The nanobody covers a patch of a bacterial DUF3568 family protein where two helices lie beside a short stretch of strand and loop. It is a largely polar surface, with acidic and basic side chains scattered among a few hydrophobic ones. Everything said here about binding comes from calculations on modelled structures, and neither the structures nor the outcomes are measured.

The target sequence is MLDVACDFDCIRGMNFKYFVSCVLLSIMLAGTAGCYSTANGSKQAGVPWLKDSVEGRYERPMDQIYEAAIEVLRFNGTVVNENRINHSLTARVDTRTTWVRIEELSPTITRVLVQARTKWGRPDVDMASELEKQIALQLK

The starting nanobody is QVQLQESGGGLVQAGGSLRLSCAASGSTVSNKPTTWYRQAPGKQREWVATMFRTGYTHYASSVEGRFTLSRDNAKNTVYLQMNSLKPEDTAVYYCNLYDNGEAYWGQGTQVTVSS

Predicted complex (target, then binder):
């Protein structure tokens, strides 16, 4: 069952007949909307099946990639959350919310996941791709 | 088929100005980031400037204050106005965008700044 705690504000004022029809249509559409997971592990309202992220893999230490990522996010927007324990970042870039997560895949390979969504929860894979490319170029 | 065409490069004396153009077809510059890169001989390609969908721009520190991005949505074209040019700005300039997660690059336009 999807977590309906994401949004619950708007059904007041409907007649019962229309409420029942609206609920049934909502149930039939539930597989098309819901929540998506962010790279920092939280859940947000939006369309979960659409691609919103890009992955890069680098033979670089996690700390070096973290510094490159935060610098790129600061140049492009405002960093709103930094979590050095799980190596994740959240930023606002050009009316998008963006997330970066950095994970060690092996002793020599580090994974960077870049994710972007509009304020309405729609993916922006082109924003994510541009930011990931800028991180790669910052690593030289 | 997404295509990008750069133009406007050339030879100019130090302190001069050039305006580069990046005309796009098959993709829309106004709804995604559009970025300029440059590559000097024997050097790695470096980021120069990015314009985002809302018109927000940011620049590499080496060019900030001298270069200005602008956009003409009716022509689907992004411009890079380069003022106070220095010999170290000599490079091939490329524009780039992503469309549906795939990268597209122009052919590049040569900028040469003589001292």
């Amino acid at each position: 069952m999807l977590d309906v705690a994401c949004d619950f504000d708007c059904i007041r004022g409907m007649n019962f007949k229309y409420f029942v029809s609206c609920v049934l249509l909502s149930i039939m559409l539930a597989g098309t909307a819901g929540c998506y997971s962010t790279a920092n592990g939280s859940k947000q309202a939006g369309v979960p099946w659409l691609k919103d992220s890009v992955e890069g893999r680098y033979e670089r230490p996690m700390d070096q990639i973290y510094e490159a990522a935060i610098e790129v996010l600061r140049f492009n927007g405002t960093v709103v959350n930094e979590n050095r324990i799980n190596h994740s970042l959240t930023a606002r870039v050009d009316t998008r919310t963006t997330w970066v997560r950095i994970e060690e895949l092996s002793p020599t390979i580090t994974r960077v996941l870049v994710q972007a969504r509009t304020k309405w929860g729609r993916p922006d894979v082109d924003m994510a791709s541009e930011l990931e490319k800028q991180i790669a170029l910052q690593l030289k | 088929q997404v295509q990008l065409q750069e133009s406007g490069g050339g030879l100019v004396q130090a302190g001069g100005s050039l305006r580069l153009s990046c005309a796009a077809s098959g993709s829309t510059v106004s709804n995604k980031p559009t970025t300029w890169y440059r590559q000097a001989p024997g050097k790695q390609r470096e980021w120069v400037a990015t314009m985002f969908r809302t018109g927000y721009t940011h620049y590499a520190s080496s060019v900030e204050g001298r270069f200005t991005l602008s956009r003409d949505n009716a022509k689907n074209t992004v411009y890079l106005q380069m003022n106070s040019l220095k010999p170290e700005d000599t490079a091939v300039y490329y524009c780039n965008l992503y469309d549906n997660g795939e990268a597209y690059w122009g052919q590049g336009t040569q900028v040469t700044v003589s001292s």

Residues are numbered sequentially along each chain, without an antibody numbering scheme. At the start, the binder's CDR1, CDR3 and framework lie along the target helix carrying Asp126, Glu130 and Lys133, while CDR2 reaches across to target Phe75, Asn76 and Asp94. Each candidate introduces mutations into the working design, the best nanobody so far, and is compared with it.

The first candidate changes arginine 53 to aspartate and threonine 54 to serine in CDR2, and computed binding goes down sharply. Arg53 hydrogen bonds to target Asp94 and Thr95 but sits near the like charge of target Arg96, while Thr54 bonds to and rests against Asp94. An acid facing Arg96 looks sensible, yet the model cannot place this nanobody reliably, so no new contacts explain the drop.

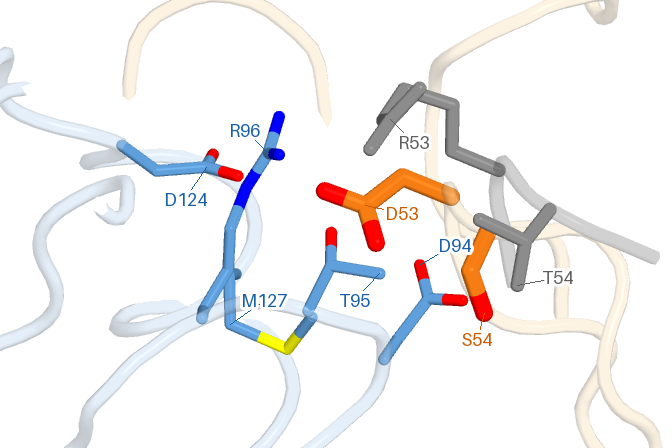
Arginine 53 to aspartate and threonine 54 to serine, overlaid on the earlier pose near Asp94 and Arg96, with old side chains gray, new ones orange and target residues blue. Only one of the repeated predictions is pictured each time, with dashes for its possible hydrogen bonds; the discussion ignores those that don't recur across predictions.

In CDR3, asparagine 96 to serine with aspartate 99 to serine is computed to be strongly unfavorable. Removing Asp99 should relieve repulsion from target Asp126, but serine may be too short to keep Asn96's hydrogen bond to target Lys133. That is only an inference, since the binding mode is unresolved.

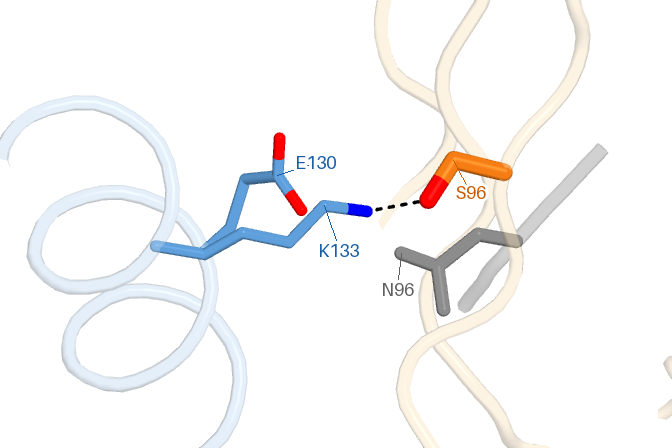
Asparagine 96 to serine, beside target Glu130 and Lys133.

With tyrosine 56 to phenylalanine and aspartate 99 to proline, computed binding goes down. Tyr56, in CDR2, only grazes target Phe75, Asn76 and Asp94. It loses its hydroxyl while proline constrains the CDR3 backbone, and with no dependable placement I cannot say which matters.

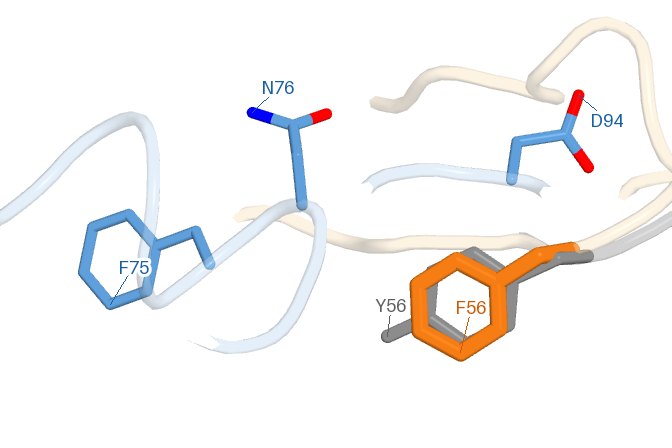
Tyrosine 56 to phenylalanine, overlaid on the earlier pose near target Phe75, Asn76 and Asp94.

Pairing lysine 32 to glutamine with arginine 53 to leucine is computed to be very unfavorable. Glutamine cannot make the salt bridge from CDR1's Lys32 to target Asp126, and leucine offers no polar group to the area around target Thr95 and Arg96. The predicted complex is too uncertain to separate these effects.

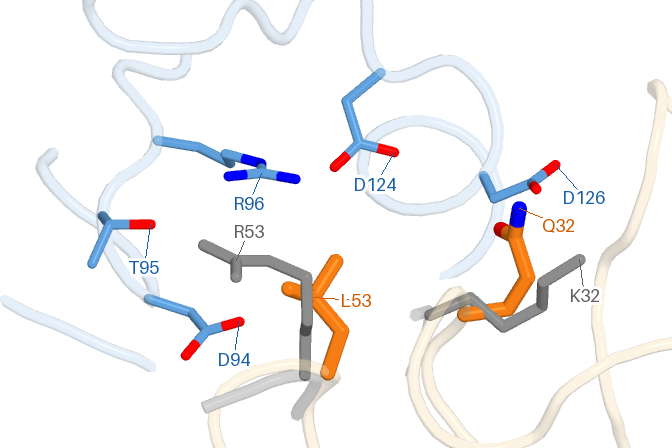
Lysine 32 to glutamine and arginine 53 to leucine, overlaid on the earlier pose near target Asp94, Arg96 and Asp126.

Next come lysine 32 to histidine and histidine 58 to tyrosine, and computed binding goes down steeply. A mostly neutral histidine is a poor substitute in the salt bridge to target Asp126. In CDR2, His58 leans on target Phe75 and Asn76 and hydrogen bonds to the latter, a fit that a longer aromatic might disturb, though no trustworthy model shows this.

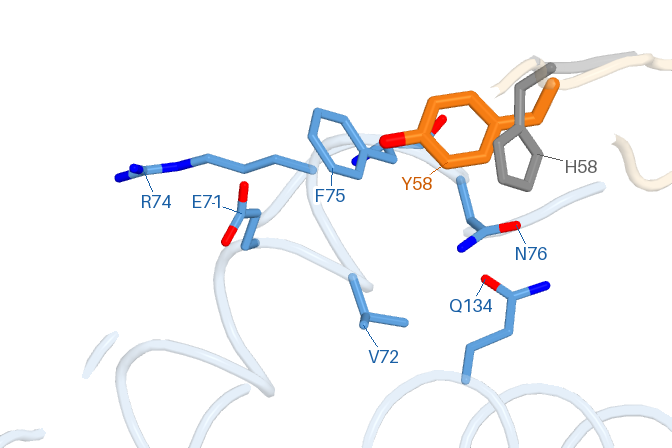
Histidine 58 to tyrosine, overlaid on the earlier pose near target Phe75 and Asn76.

When arginine 53 to aspartate and threonine 54 to serine are joined by histidine 58 to arginine, computed binding goes up substantially. Arg58 hydrogen bonds to the backbone of target Phe75 and lies against Asn76. Asp53 forms a salt bridge with target Arg96, despite the nearby negative charge of Asp94, and Ser54 keeps the hydrogen bonding to Asp94. Binder Tyr56 settles against Asp94 too, while Lys32 gives up its salt bridge.

Only Arg58 distinguishes this from the first candidate, so it makes the difference in this background, probably because its long side chain can anchor CDR2 to a backbone carbonyl. All three mutations enter the working design.

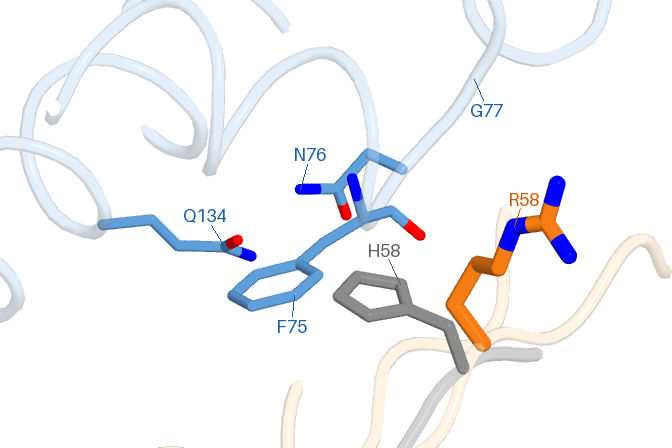
Histidine 58 to arginine, beside target Phe75, Asn76 and Gly77.

Asparagine 96 to glutamate plus aspartate 99 to asparagine is computed to be markedly unfavorable. Asp99 by now hardly reaches target Asp126. Glutamate could in principle pair with Asn96's partner, target Lys133, but it also brings negative charge toward target Glu130. No reliable arrangement emerges to test that reading.

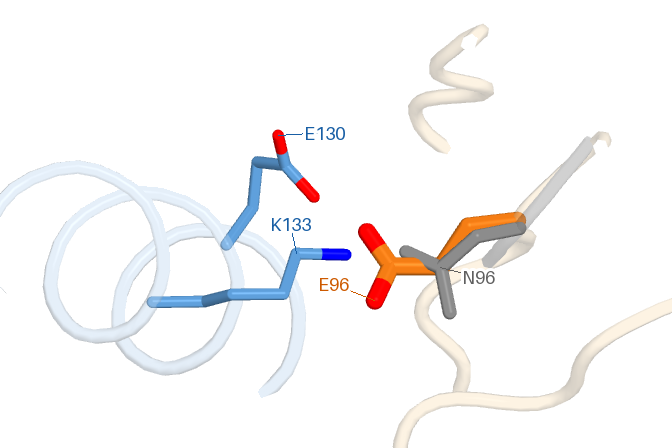
Asparagine 96 to glutamate, overlaid on the earlier pose near target Glu130 and Lys133.

Computed binding goes down a long way with threonine 35 to glutamate, phenylalanine 52 to tyrosine and asparagine 96 to arginine. Thr35, in CDR1, hydrogen bonds to target Glu130, so an acid there would face a like charge, as would arginine at binder position 96 opposite target Lys133. Phe52, in CDR2, nestles among target Asn76, Val93, Asp94 and Met127, where a hydroxyl may not fit. The docking is uncertain, and any of these could be responsible.

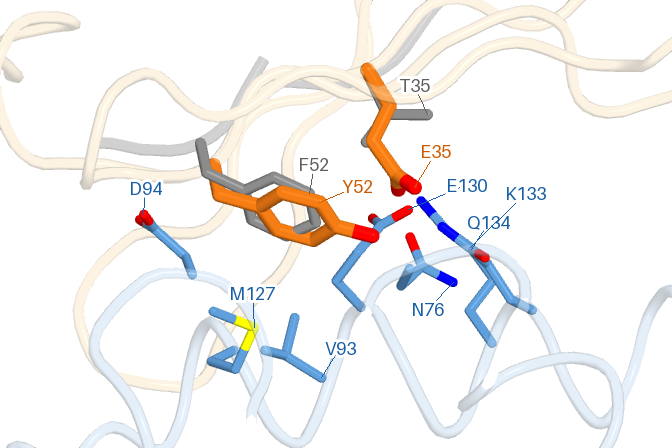
Threonine 35 to glutamate and phenylalanine 52 to tyrosine, overlaid on the earlier pose near target Val93, Met127 and Glu130.

The CDR3 combination of tyrosine 98 to valine and asparagine 100 to threonine is computed to be favorable. Tyr98 spreads across target Asp126, Ser129, Glu130 and Lys133, whereas valine touches just Asp126 and Glu130. Thr100 preserves the backbone hydrogen bond to Asp126. Binder Pro33 shifts from target Met127 toward Asp126 and Glu130, and Thr50 closes against Glu130, although Tyr37 loses a hydrogen bond to it. The smaller side chain may let the helix seat differently, but neither mutation is tested alone. Both are carried forward.

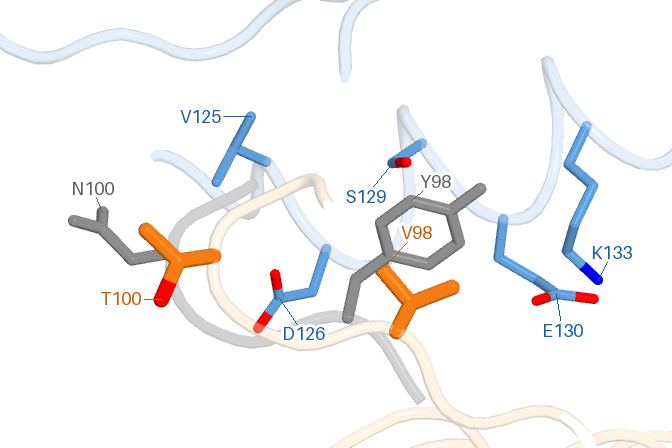
Tyrosine 98 to valine and asparagine 100 to threonine, beside target Asp126, Ser129 and Glu130.

A candidate with serine 54 to arginine, arginine 58 to histidine and valine 98 to phenylalanine is computed to be highly unfavorable. It replaces the small hydrogen bond donor at target Asp94, removes the arginine now bonded to the backbone of target Arg74 and Phe75, and returns a ring to the helix face. Its placement is unresolved, but the drop fits the earlier evidence for Arg58.

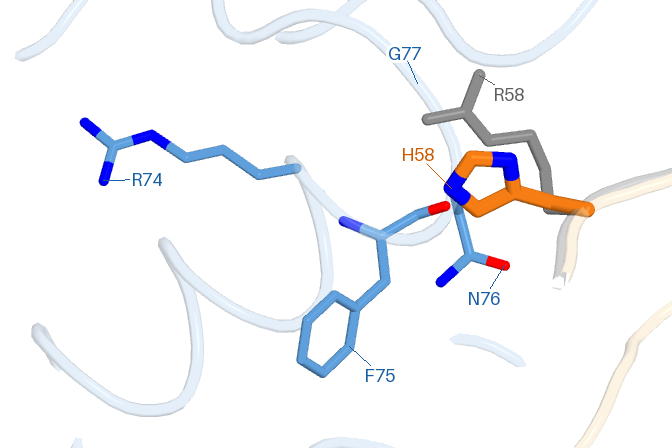
Arginine 58 to histidine, overlaid on the earlier pose near target Arg74, Phe75 and Asn76.

After aspartate 53 to histidine and serine 54 to asparagine, computed binding goes down heavily. Histidine would ease repulsion from target Asp94 and Asp124 but forfeit the salt bridge to Arg96, and asparagine may not reproduce serine's bond to Asp94. The model yields no convincing complex to confirm either idea.

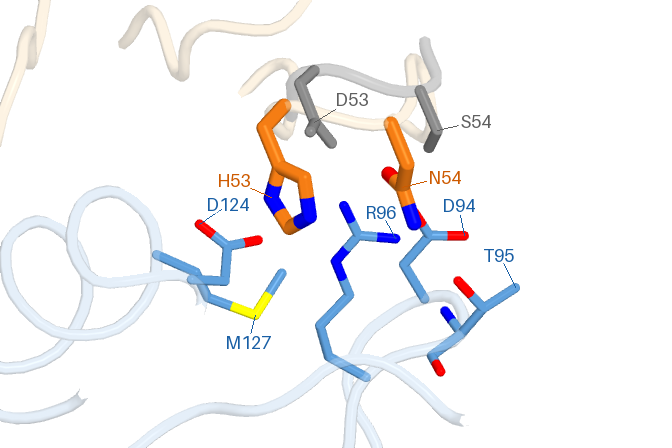
Aspartate 53 to histidine and serine 54 to asparagine, overlaid on the earlier pose near target Asp94, Arg96 and Asp124.

Threonine 35 to serine comes with threonine 100 to asparagine, the original residue, and computed binding goes up. Ser35 keeps the hydrogen bond to target Glu130, and Asn100 keeps the backbone bond to target Asp126. The gains lie nearby, where binder Tyr37 and Thr50 now also bond to Glu130, while Arg58 lets go of target Arg74. Dropping a methyl group may give the hydroxyls room to gather around the carboxylate, though the mutations are not separated. The working design takes both.

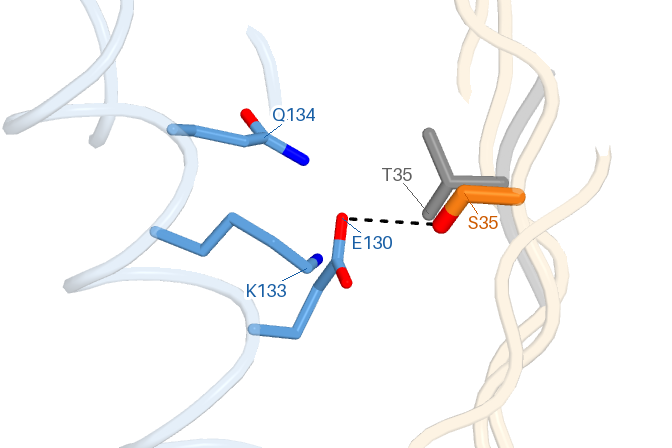
Threonine 35 to serine, beside target Glu130, Lys133 and Gln134.

Changing arginine 58 to threonine and glycine 101 to tyrosine is computed to be strongly unfavorable. Threonine is probably too short to reach the backbone of target Phe75. Gly101 brings the CDR3 backbone close enough to hydrogen bond with target Asp126 and Ser129, an approach that a large ring could obstruct. Both explanations are tentative without a secure placement.

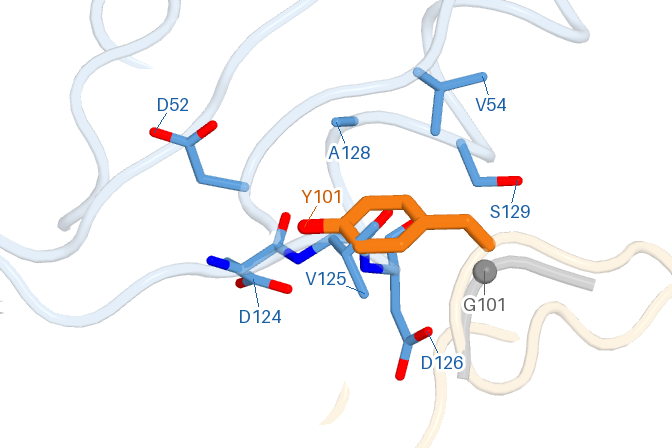
Glycine 101 to tyrosine, overlaid on the earlier pose near target Val125, Asp126 and Ser129.

For threonine 50 to serine, aspartate 53 to serine and asparagine 96 to tyrosine, computed binding goes down sharply. Here the new contacts can be read. Ser50, in CDR2, retains hydrogen bonds to target Glu130 and Gln134 but loses threonine's snug contact with Glu130. Ser53 escapes the neighboring acids yet reduces the salt bridge with target Arg96 to a hydrogen bond. Tyr96 lies against Glu130 and Lys133 without asparagine's bond to the lysine. Small gains at target Asp94 apparently do not cover these losses.

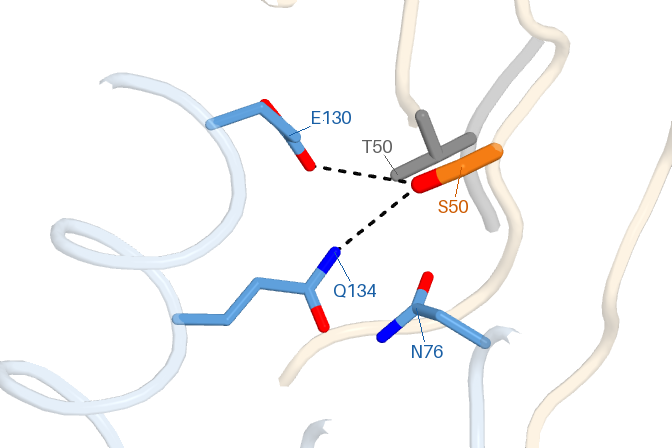
Threonine 50 to serine, beside target Asn76, Glu130 and Gln134.

Threonine 50 to lysine together with asparagine 100 to arginine is computed to be very unfavorable. Positive charges might seem to suit target Glu130 and Asp126. However, Thr50 already fits closely against Glu130 while bonding to it and Gln134, and Asn100 holds Asp126 through the backbone. Long side chains may crowd these contacts, though the model gives no firm structure.

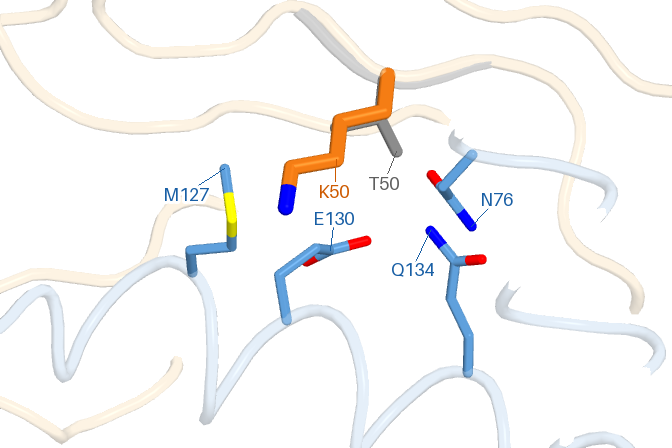
Threonine 50 to lysine, overlaid on the earlier pose near target Met127, Glu130 and Gln134.

The best design overall is the twelfth candidate, which differs from the start by Ser35, Asp53, Ser54, Arg58 and Val98. Its modelled interface is confident, and its computed binding is far above that of the starting nanobody.

Its sequence is QVQLQESGGGLVQAGGSLRLSCAASGSTVSNKPTSWYRQAPGKQREWVATMFDSGYTRYASSVEGRFTLSRDNAKNTVYLQMNSLKPEDTAVYYCNLVDNGEAYWGQGTQVTVSS

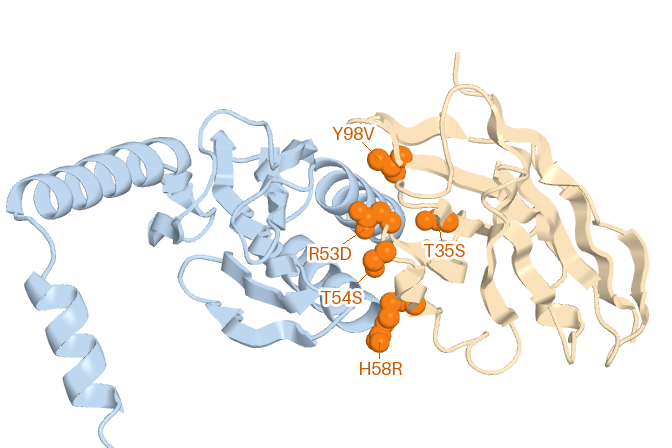
The final complex, with the target pale blue, the binder pale orange and side chains that differ from the start as orange spheres.

Along the target's main helix, the predictions favor compact, neutral partners. Target Glu130 takes hydroxyls from binder Ser35, Tyr37 and Thr50, and target Lys133 takes hydrogen bonds from Tyr37 and Asn96, with the binder's Trp105 alongside. A small hydrophobic residue suits binder position 98, and the backbone at positions 100 and 101 holds target Asp126.

In CDR2, the predictions favor arginine at 58 reaching the backbone of target Phe75, the best-supported single choice. With it go phenylalanine at 52 against target Val93 and Met127, a small hydroxyl at 54 for target Asp94, and aspartate at 53 for target Arg96. They argue against replacing Arg58 or Asn96, and against adding bulk or charge at binder positions 35, 50, 100 and 101. Because these mutations come in groups, most of those warnings apply to combinations, and an apparently complementary charge can depend on the rest of the loop being anchored.